Designing a minibinder against FeoA

The target is the Fe2+ transport system protein FeoA from Bacillaceae: MRYDDKVKELVPVEVNDGFADSTDWVESGVEIDAVVAPVSAEVQLRSYGFVSNKIVKVITKAGINDKNRYKINGETYVVRQVKNHKHGRIFMLLEAL

The starting binder has 84 residues: NNMSEEEAREELIRVLEELLDILSKSDNEMVREIVEWFREDLEDVKRNGTAEDAKELLQWVVVMLEDYIDRKTLNKVFRLLEQV

Predicted structure:
């Protein structure tokens, strides 16, 4: 287990294409070193009461904003839960869109 | 469930201490480091935390370190989580 995974921060930007207003999620330029791994269906069920094959756990020393989205290996994730630690260490549960 | 809030808190703390002691013996250096982070959290729960805070901490330990927990210990933890 090492901080070998790369997690890209996505921030919301208001966009109007001439037909409708929408929110784009664009790379901020922040890239986070992390551990990214799946959570078993058993643990998901016993901890959260539901199962999704789109949940990953993330361990990082970097700061995060739970209103941002995160991109991992080309897939976009929404923040489901965050635990902050002393010394800037963070655990996150992310769910893929 | 007949457990009082304080009884649940005490049992959750006891199981957390046992679980973290087991995990502290892992041959994975990063697991041992994460255990020390969770021990700091456990000390905070012992000082100022509720049963719900202890339960949430136990859930985080399991989610983050499930691959390093033997089946017998994991089943014990799940049985406790169902009771509280």
């Amino acid at each position: 287990m090492r901080y070998d995974d790369k997690v890209k921060e996505l921030v919301p930007v208001e966009v109007n294409d001439g037909f409708a207003d929408s929110t784009d999620w664009v790379e901020s330029g922040v890239e986070i070193d992390a551990v990214v791994a799946p959570v078993s269906a058993e643990v998901q069920l016993r901890s959260y009461g539901f199962v999704s094959n789109k949940i990953v756990k993330v361990i990082t020393k970097a700061g995060i904003n739970d209103k941002n989205r995160y991109k991992i290996n080309g897939e976009t994730y929404v923040v489901r839960q965050v635990k902050n630690h002393k010394h800037g260490r963070i655990f996150m549960l992310l769910e893929a869109l | 469930n007949n457990m009082s809030e304080e009884e649940a808190r005490e049992e959750l703390i006891r199981v957390l201490e046992e679980l973290l002691d087991i995990l502290s013996k892992s041959d994975n250096e990063m697991v041992r480091e994460i255990v020390e982070w969770f021990r700091e959290d456990l000390e905070d729960v012992k000082r100022n935390g509720t049963a719900e805070d202890a339960k949430e901490l136990l859930q985080w330990v399991v989610v983050m370190l499930e691959d390093y927990i033997d089946r017998k210990t994991l089943n014990k933890v799940f049985r406790l989580l169902e009771q509280v």

Binder helices 2 and 3 cover a strand surface where the target's Ile59, Phe91 and Leu93 lie beside Lys83, His85 and Arg89. Helix 3 also reaches the target's Val39 and Tyr48, while helix 4 faces a target helix bearing Glu42, Val43 and Arg46. All structures here are computed, and each outcome is read from those models rather than measured. Every round modifies the template, the best design so far.

1. Asp41→Glu sharply decreases predicted affinity. In binder helix 2, Asp41 forms a salt bridge with the target's Lys83 and a hydrogen bond to its His85. Glutamate keeps the charge but neither bond, suggesting that the extra methylene misplaces the carboxylate.

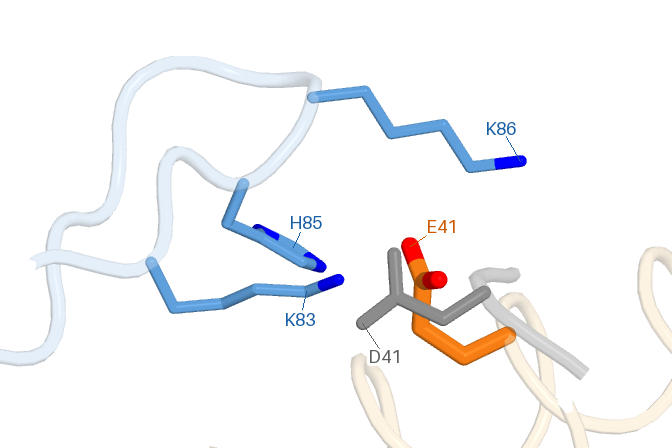
Asp41→Glu near target Lys83, His85 and Lys86, with the old side chain gray, the new one orange and target residues blue. Here and below, any dashes link polar atoms that lie close in one sampled model; a bond that most other predictions lack is treated as absent in the text.

2. Phe38→Leu + Asp41→Ala comes out far behind in the prediction. Phe38, also in helix 2, had rested against the target's His85 and Phe91. Neither replacement keeps a steady contact, and the binder shifts on the target. Losing the aspartate's bonds may contribute, but the two changes cannot be separated here.

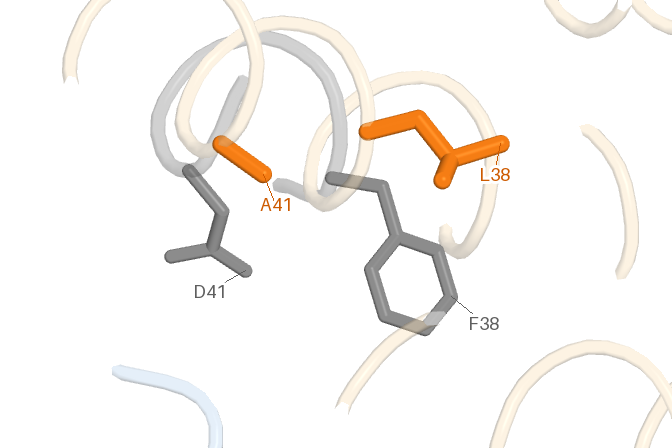
Phe38→Leu + Asp41→Ala, with the old binder laid onto the new pose and no target residue near enough to draw.

3. Leu57→Tyr + Leu65→Arg is predicted to diminish binding greatly. Both helix 3 leucines had only grazed the target. Tyrosine now lies against the target's Lys83 and arginine brushes its Ile59, while binder Ile34 loses target Phe91. These contacts do not readily explain so large a drop.

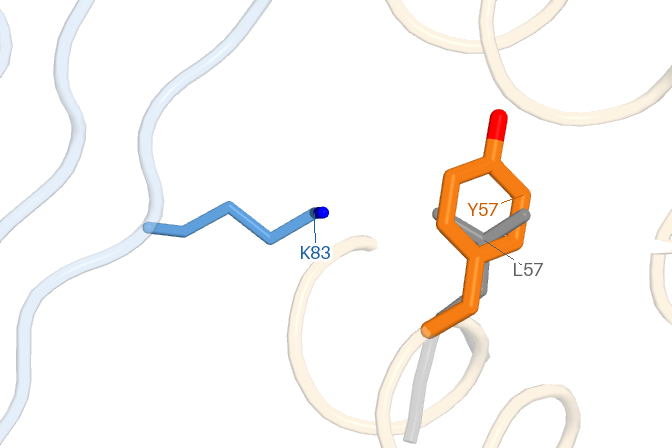
Leu57→Tyr beside target Lys83.

4. With Phe38→Pro, predicted affinity decreases. Proline gives up the target's Phe91 and scarcely reaches its His85, and binder Asp41 loses its salt bridge. Lacking a backbone NH, proline probably also distorts helix 2.

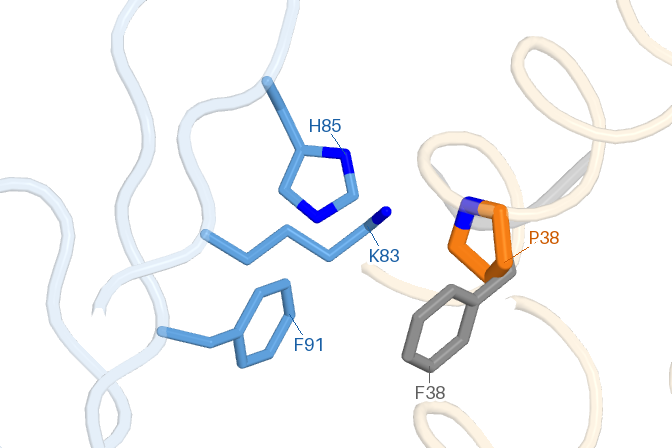
Phe38→Pro with target Lys83, His85 and Phe91.

5. Val63→Asp falls behind in the prediction. This helix 3 valine nestles among the target's Val39, Val43 and Tyr48. Aspartate hydrogen-bonds to Tyr48 and keeps the backbone bond to target Lys57, but leaves both valines. One new hydrogen bond probably cannot repay putting a charge in this nonpolar patch.

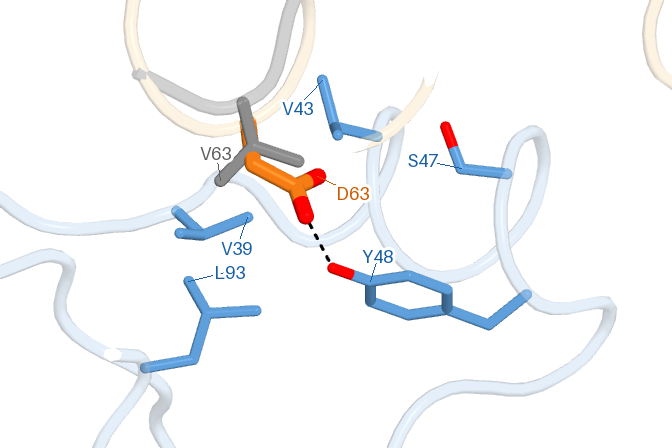
Val63→Asp among target Val39, Val43, Ser47, Tyr48 and Leu93.

6. Phe78→Leu + Arg79→Thr comes out ahead in the prediction and becomes the template. In helix 4, leucine retains the phenylalanine's contacts with the target's Glu42 and Arg46. Arg79 had hovered near that same arginine, whereas Thr79 hydrogen-bonds to it, as binder Asn75 now does too. Replacing a like charge with a hydrogen-bond partner plausibly helps, though neither change is tested alone.

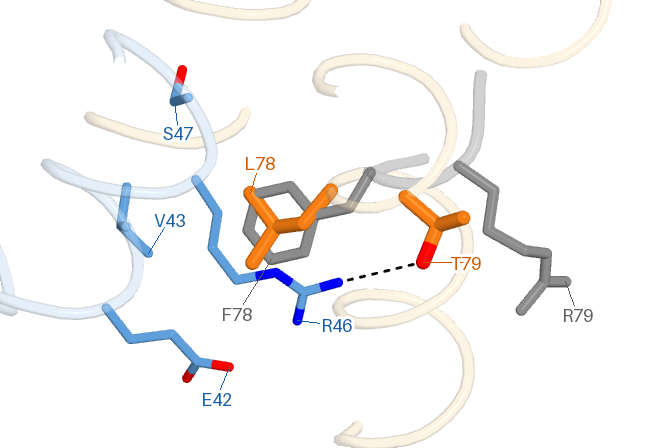
Phe78→Leu + Arg79→Thr facing target Glu42, Val43, Arg46 and Ser47.

7. Trp60→Ile + Arg71→Lys lowers predicted affinity. From helix 3, the tryptophan spreads over the target's Gln81, Val82, Lys83, Phe91, Met92 and Leu93; isoleucine reaches only Lys83. In helix 4, lysine fails to keep the arginine's salt bridge to target Glu42. Either loss could account for the decline.

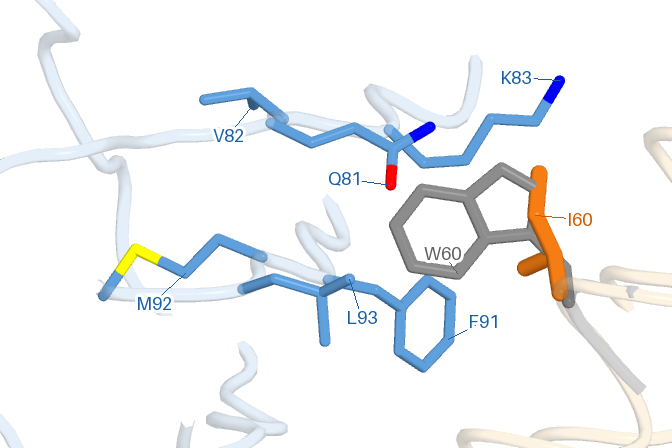
Trp60→Ile over target Gln81, Val82, Lys83, Phe91, Met92 and Leu93.

8. The prediction puts Glu33→His + Phe38→Gly far behind. Histidine merely skims the target's Arg89, as the glutamate did. Glycine leaves target Phe91 without a partner at position 38, and binder Trp60 loses part of its footprint. Lost packing and a less stable helix 2 are likely causes.

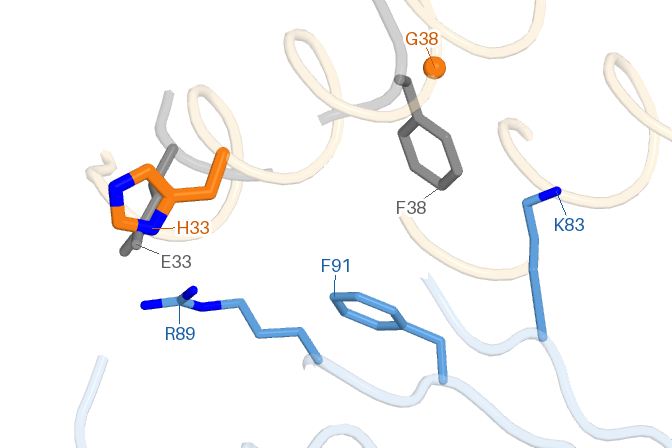
Glu33→His + Phe38→Gly near target Lys83, Arg89 and Phe91.

9. Ile34→Phe is predicted to diminish binding. The larger helix 2 side chain keeps the target's Phe91 and adds its Met1 and Ile59, while binder Met30 loses target Val35. The ring may crowd its neighbors, so touching more of the target need not mean a better fit.

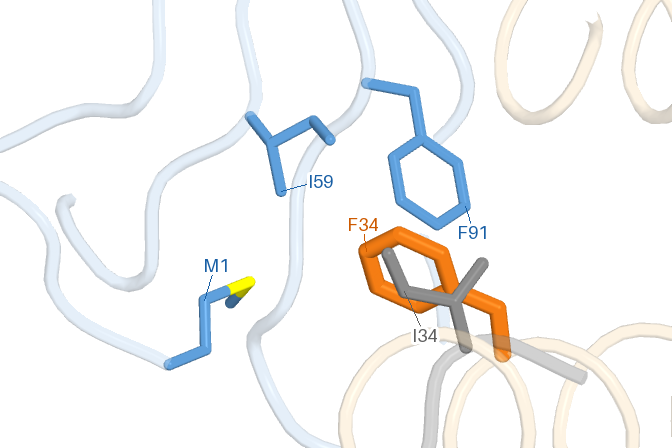
Ile34→Phe with target Met1, Ile59 and Phe91.

10. Tyr68→Ile + Leu78→Gln + Leu81→Ser leaves predicted affinity about level, and the template stays. Loop position 68 releases the target's Met1, and helix 4 position 81 releases its Ser47. Gln78 leaves target Glu42 but stays against Arg46 and hydrogen-bonds to Ser47. The lost contacts may be minor, or the new bond may offset them.

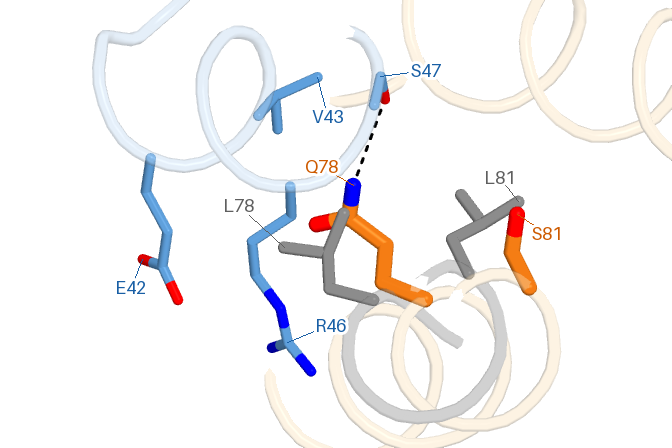
Leu78→Gln + Leu81→Ser opposite target Glu42, Val43, Arg46 and Ser47.

11. Asp41→Ile + Arg71→Glu comes out behind in the prediction. Isoleucine touches the target's Lys83 and His85 but cannot make the aspartate's polar bonds. Glu71 has no steady contact, and its charge now matches that of target Glu42, the arginine's former partner. Both lost salt bridges are suspects.

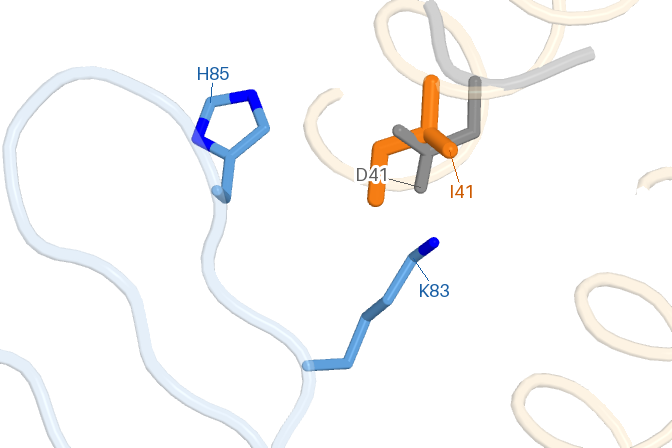
Asp41→Ile against target Lys83 and His85.

12. Predicted affinity increases with Phe38→Leu + Glu40→Asp + Glu82→Gln, and all are carried forward. Leu38 holds the target's Phe91, which it failed to do alongside Ala41 in round 2. Position 40 moves from target His85 to a glancing contact with Lys86, and Gln82 in helix 4 trades a salt bridge with target Arg46 for a hydrogen bond. Binder Met64 gains target Met92, but the source of the improvement is unclear.

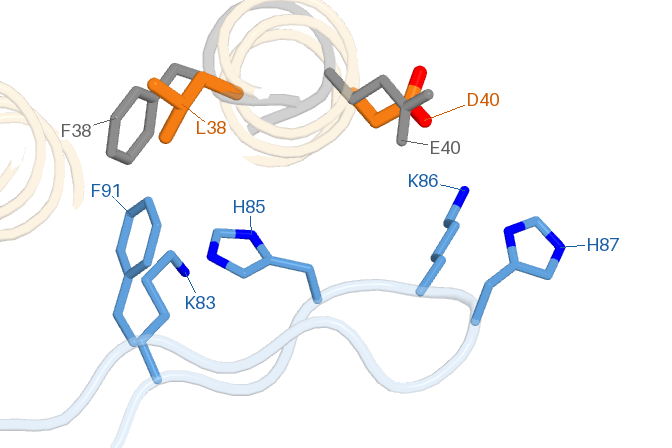
Phe38→Leu + Glu40→Asp near target Lys83, His85, Lys86, His87 and Phe91.

13. Asp41→Asn is predicted to weaken binding severely. Asparagine is nearly the same shape but neutral, and it makes neither the salt bridge to the target's Lys83 nor the hydrogen bond to its His85. Together with round 1, this suggests that both charge and length matter.

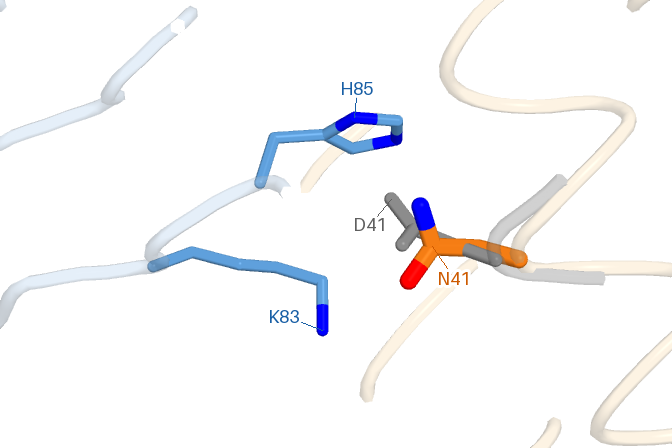
Asp41→Asn beside target Lys83 and His85.

14. Met30→Tyr + Val63→Phe + Met64→Val lands far behind in the prediction. Tyr30 in helix 2 loses the target's Met1, while Phe63 extends onto its Lys57 and Phe91. Val64 in helix 3 keeps target Ile59 and the backbone bond to Lys57, but lacks methionine's reach to Phe91 and Met92. The redistributed bulk probably fits less well, though no single change can be blamed.

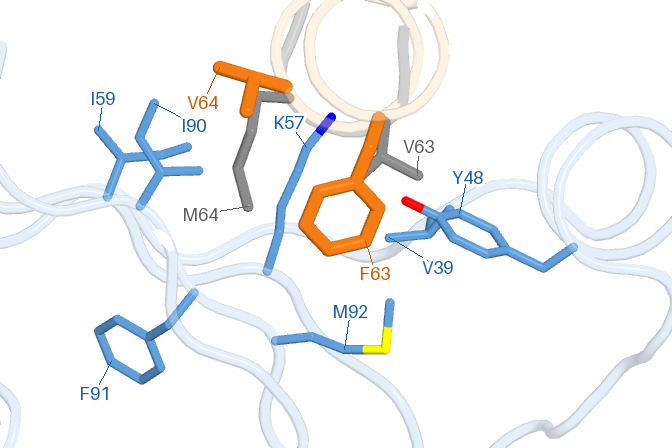
Val63→Phe + Met64→Val among target Val39, Tyr48, Lys57, Ile59, Ile90, Phe91 and Met92.

15. Trp37→Asp is predicted to boost binding and enters the template. The helix 2 tryptophan had touched the target's Ile59, His85, Arg89 and Phe91. Aspartate keeps His85 and forms a salt bridge with Arg89, which binder Ile34 now also contacts. At this basic edge, a complementary charge appears to be worth more than a large ring.

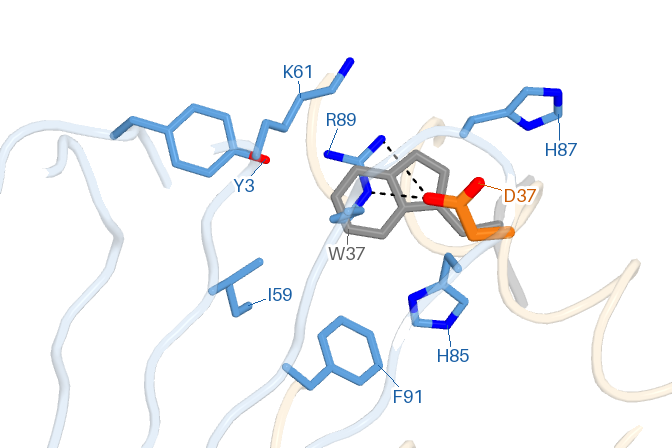
Trp37→Asp with target Tyr3, Ile59, Lys61, His85, His87, Arg89 and Phe91.

16. Gln82→Glu makes essentially no difference to predicted affinity, so glutamine stays. The salt bridge to the target's Arg46 returns in place of the hydrogen bond. Either partner seems adequate, which hints that the gain in round 12 came from the helix 2 changes.

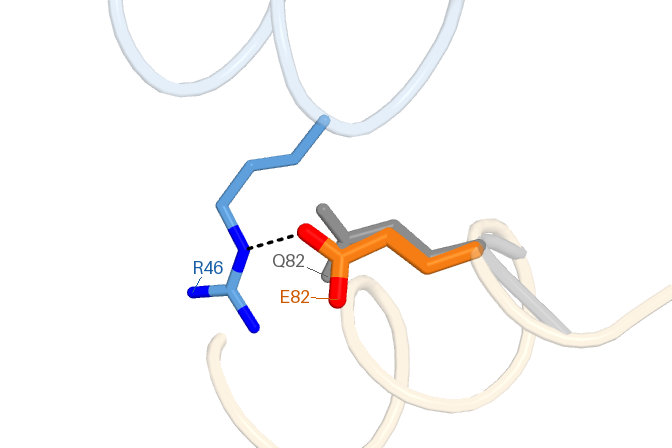
Gln82→Glu next to target Arg46.

17. For Ile34→Val + Arg71→Phe, predicted affinity decreases. Valine keeps the target's Arg89 and Phe91 but falls short of its Ile59. Phenylalanine cannot form the salt bridge to target Glu42, and binder Met64 loses its backbone bond to target Lys57. Either change may be responsible.

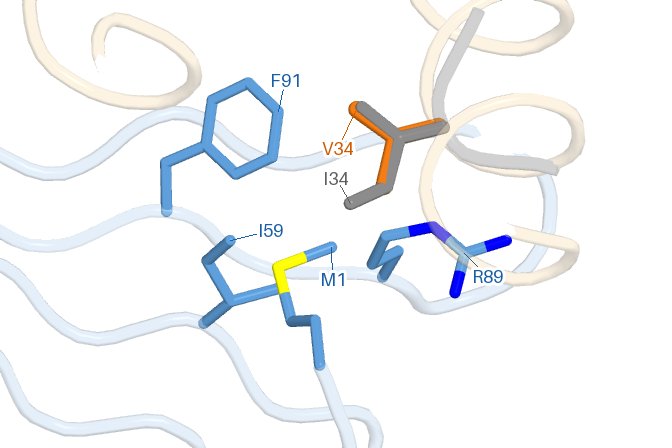
Ile34→Val with target Met1, Ile59, Arg89 and Phe91.

The best design is the one from round 15, which comes out far ahead of the start in the prediction, with a confidently modelled interface. It carries Trp37→Asp + Phe38→Leu + Glu40→Asp + Phe78→Leu + Arg79→Thr + Glu82→Gln.

Its sequence is: NNMSEEEAREELIRVLEELLDILSKSDNEMVREIVEDLRDDLEDVKRNGTAEDAKELLQWVVVMLEDYIDRKTLNKVLTLLQQV

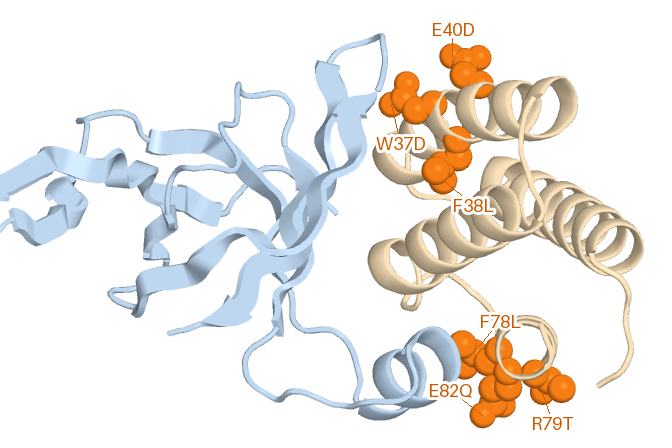
The whole final complex, with the target pale blue, the binder pale orange and side chains that differ from the start as orange spheres.

The predictions favor a fitted hydrophobic center bordered by complementary charges. Binder Ile34, Leu38, Trp60 and Met64 surround the target's Phe91, while binder Val63 meets target Val39 and Tyr48. The backbone at binder positions 63 and 64 bonds to target Lys57. At the basic edge, the models favor aspartate at binder position 41 for target Lys83 and His85, and at 37 for target Arg89. Around target Arg46 they favor uncharged partners such as binder Leu78 and Thr79, and accept glutamine or glutamate at 82. Binder Arg71 looks worth keeping for target Glu42, though it was only replaced in combination, as were Trp60 and Met64. The predictions argue against replacing binder Asp41 even conservatively, putting proline or glycine at 38, enlarging 34 to phenylalanine, or placing an acid at 63.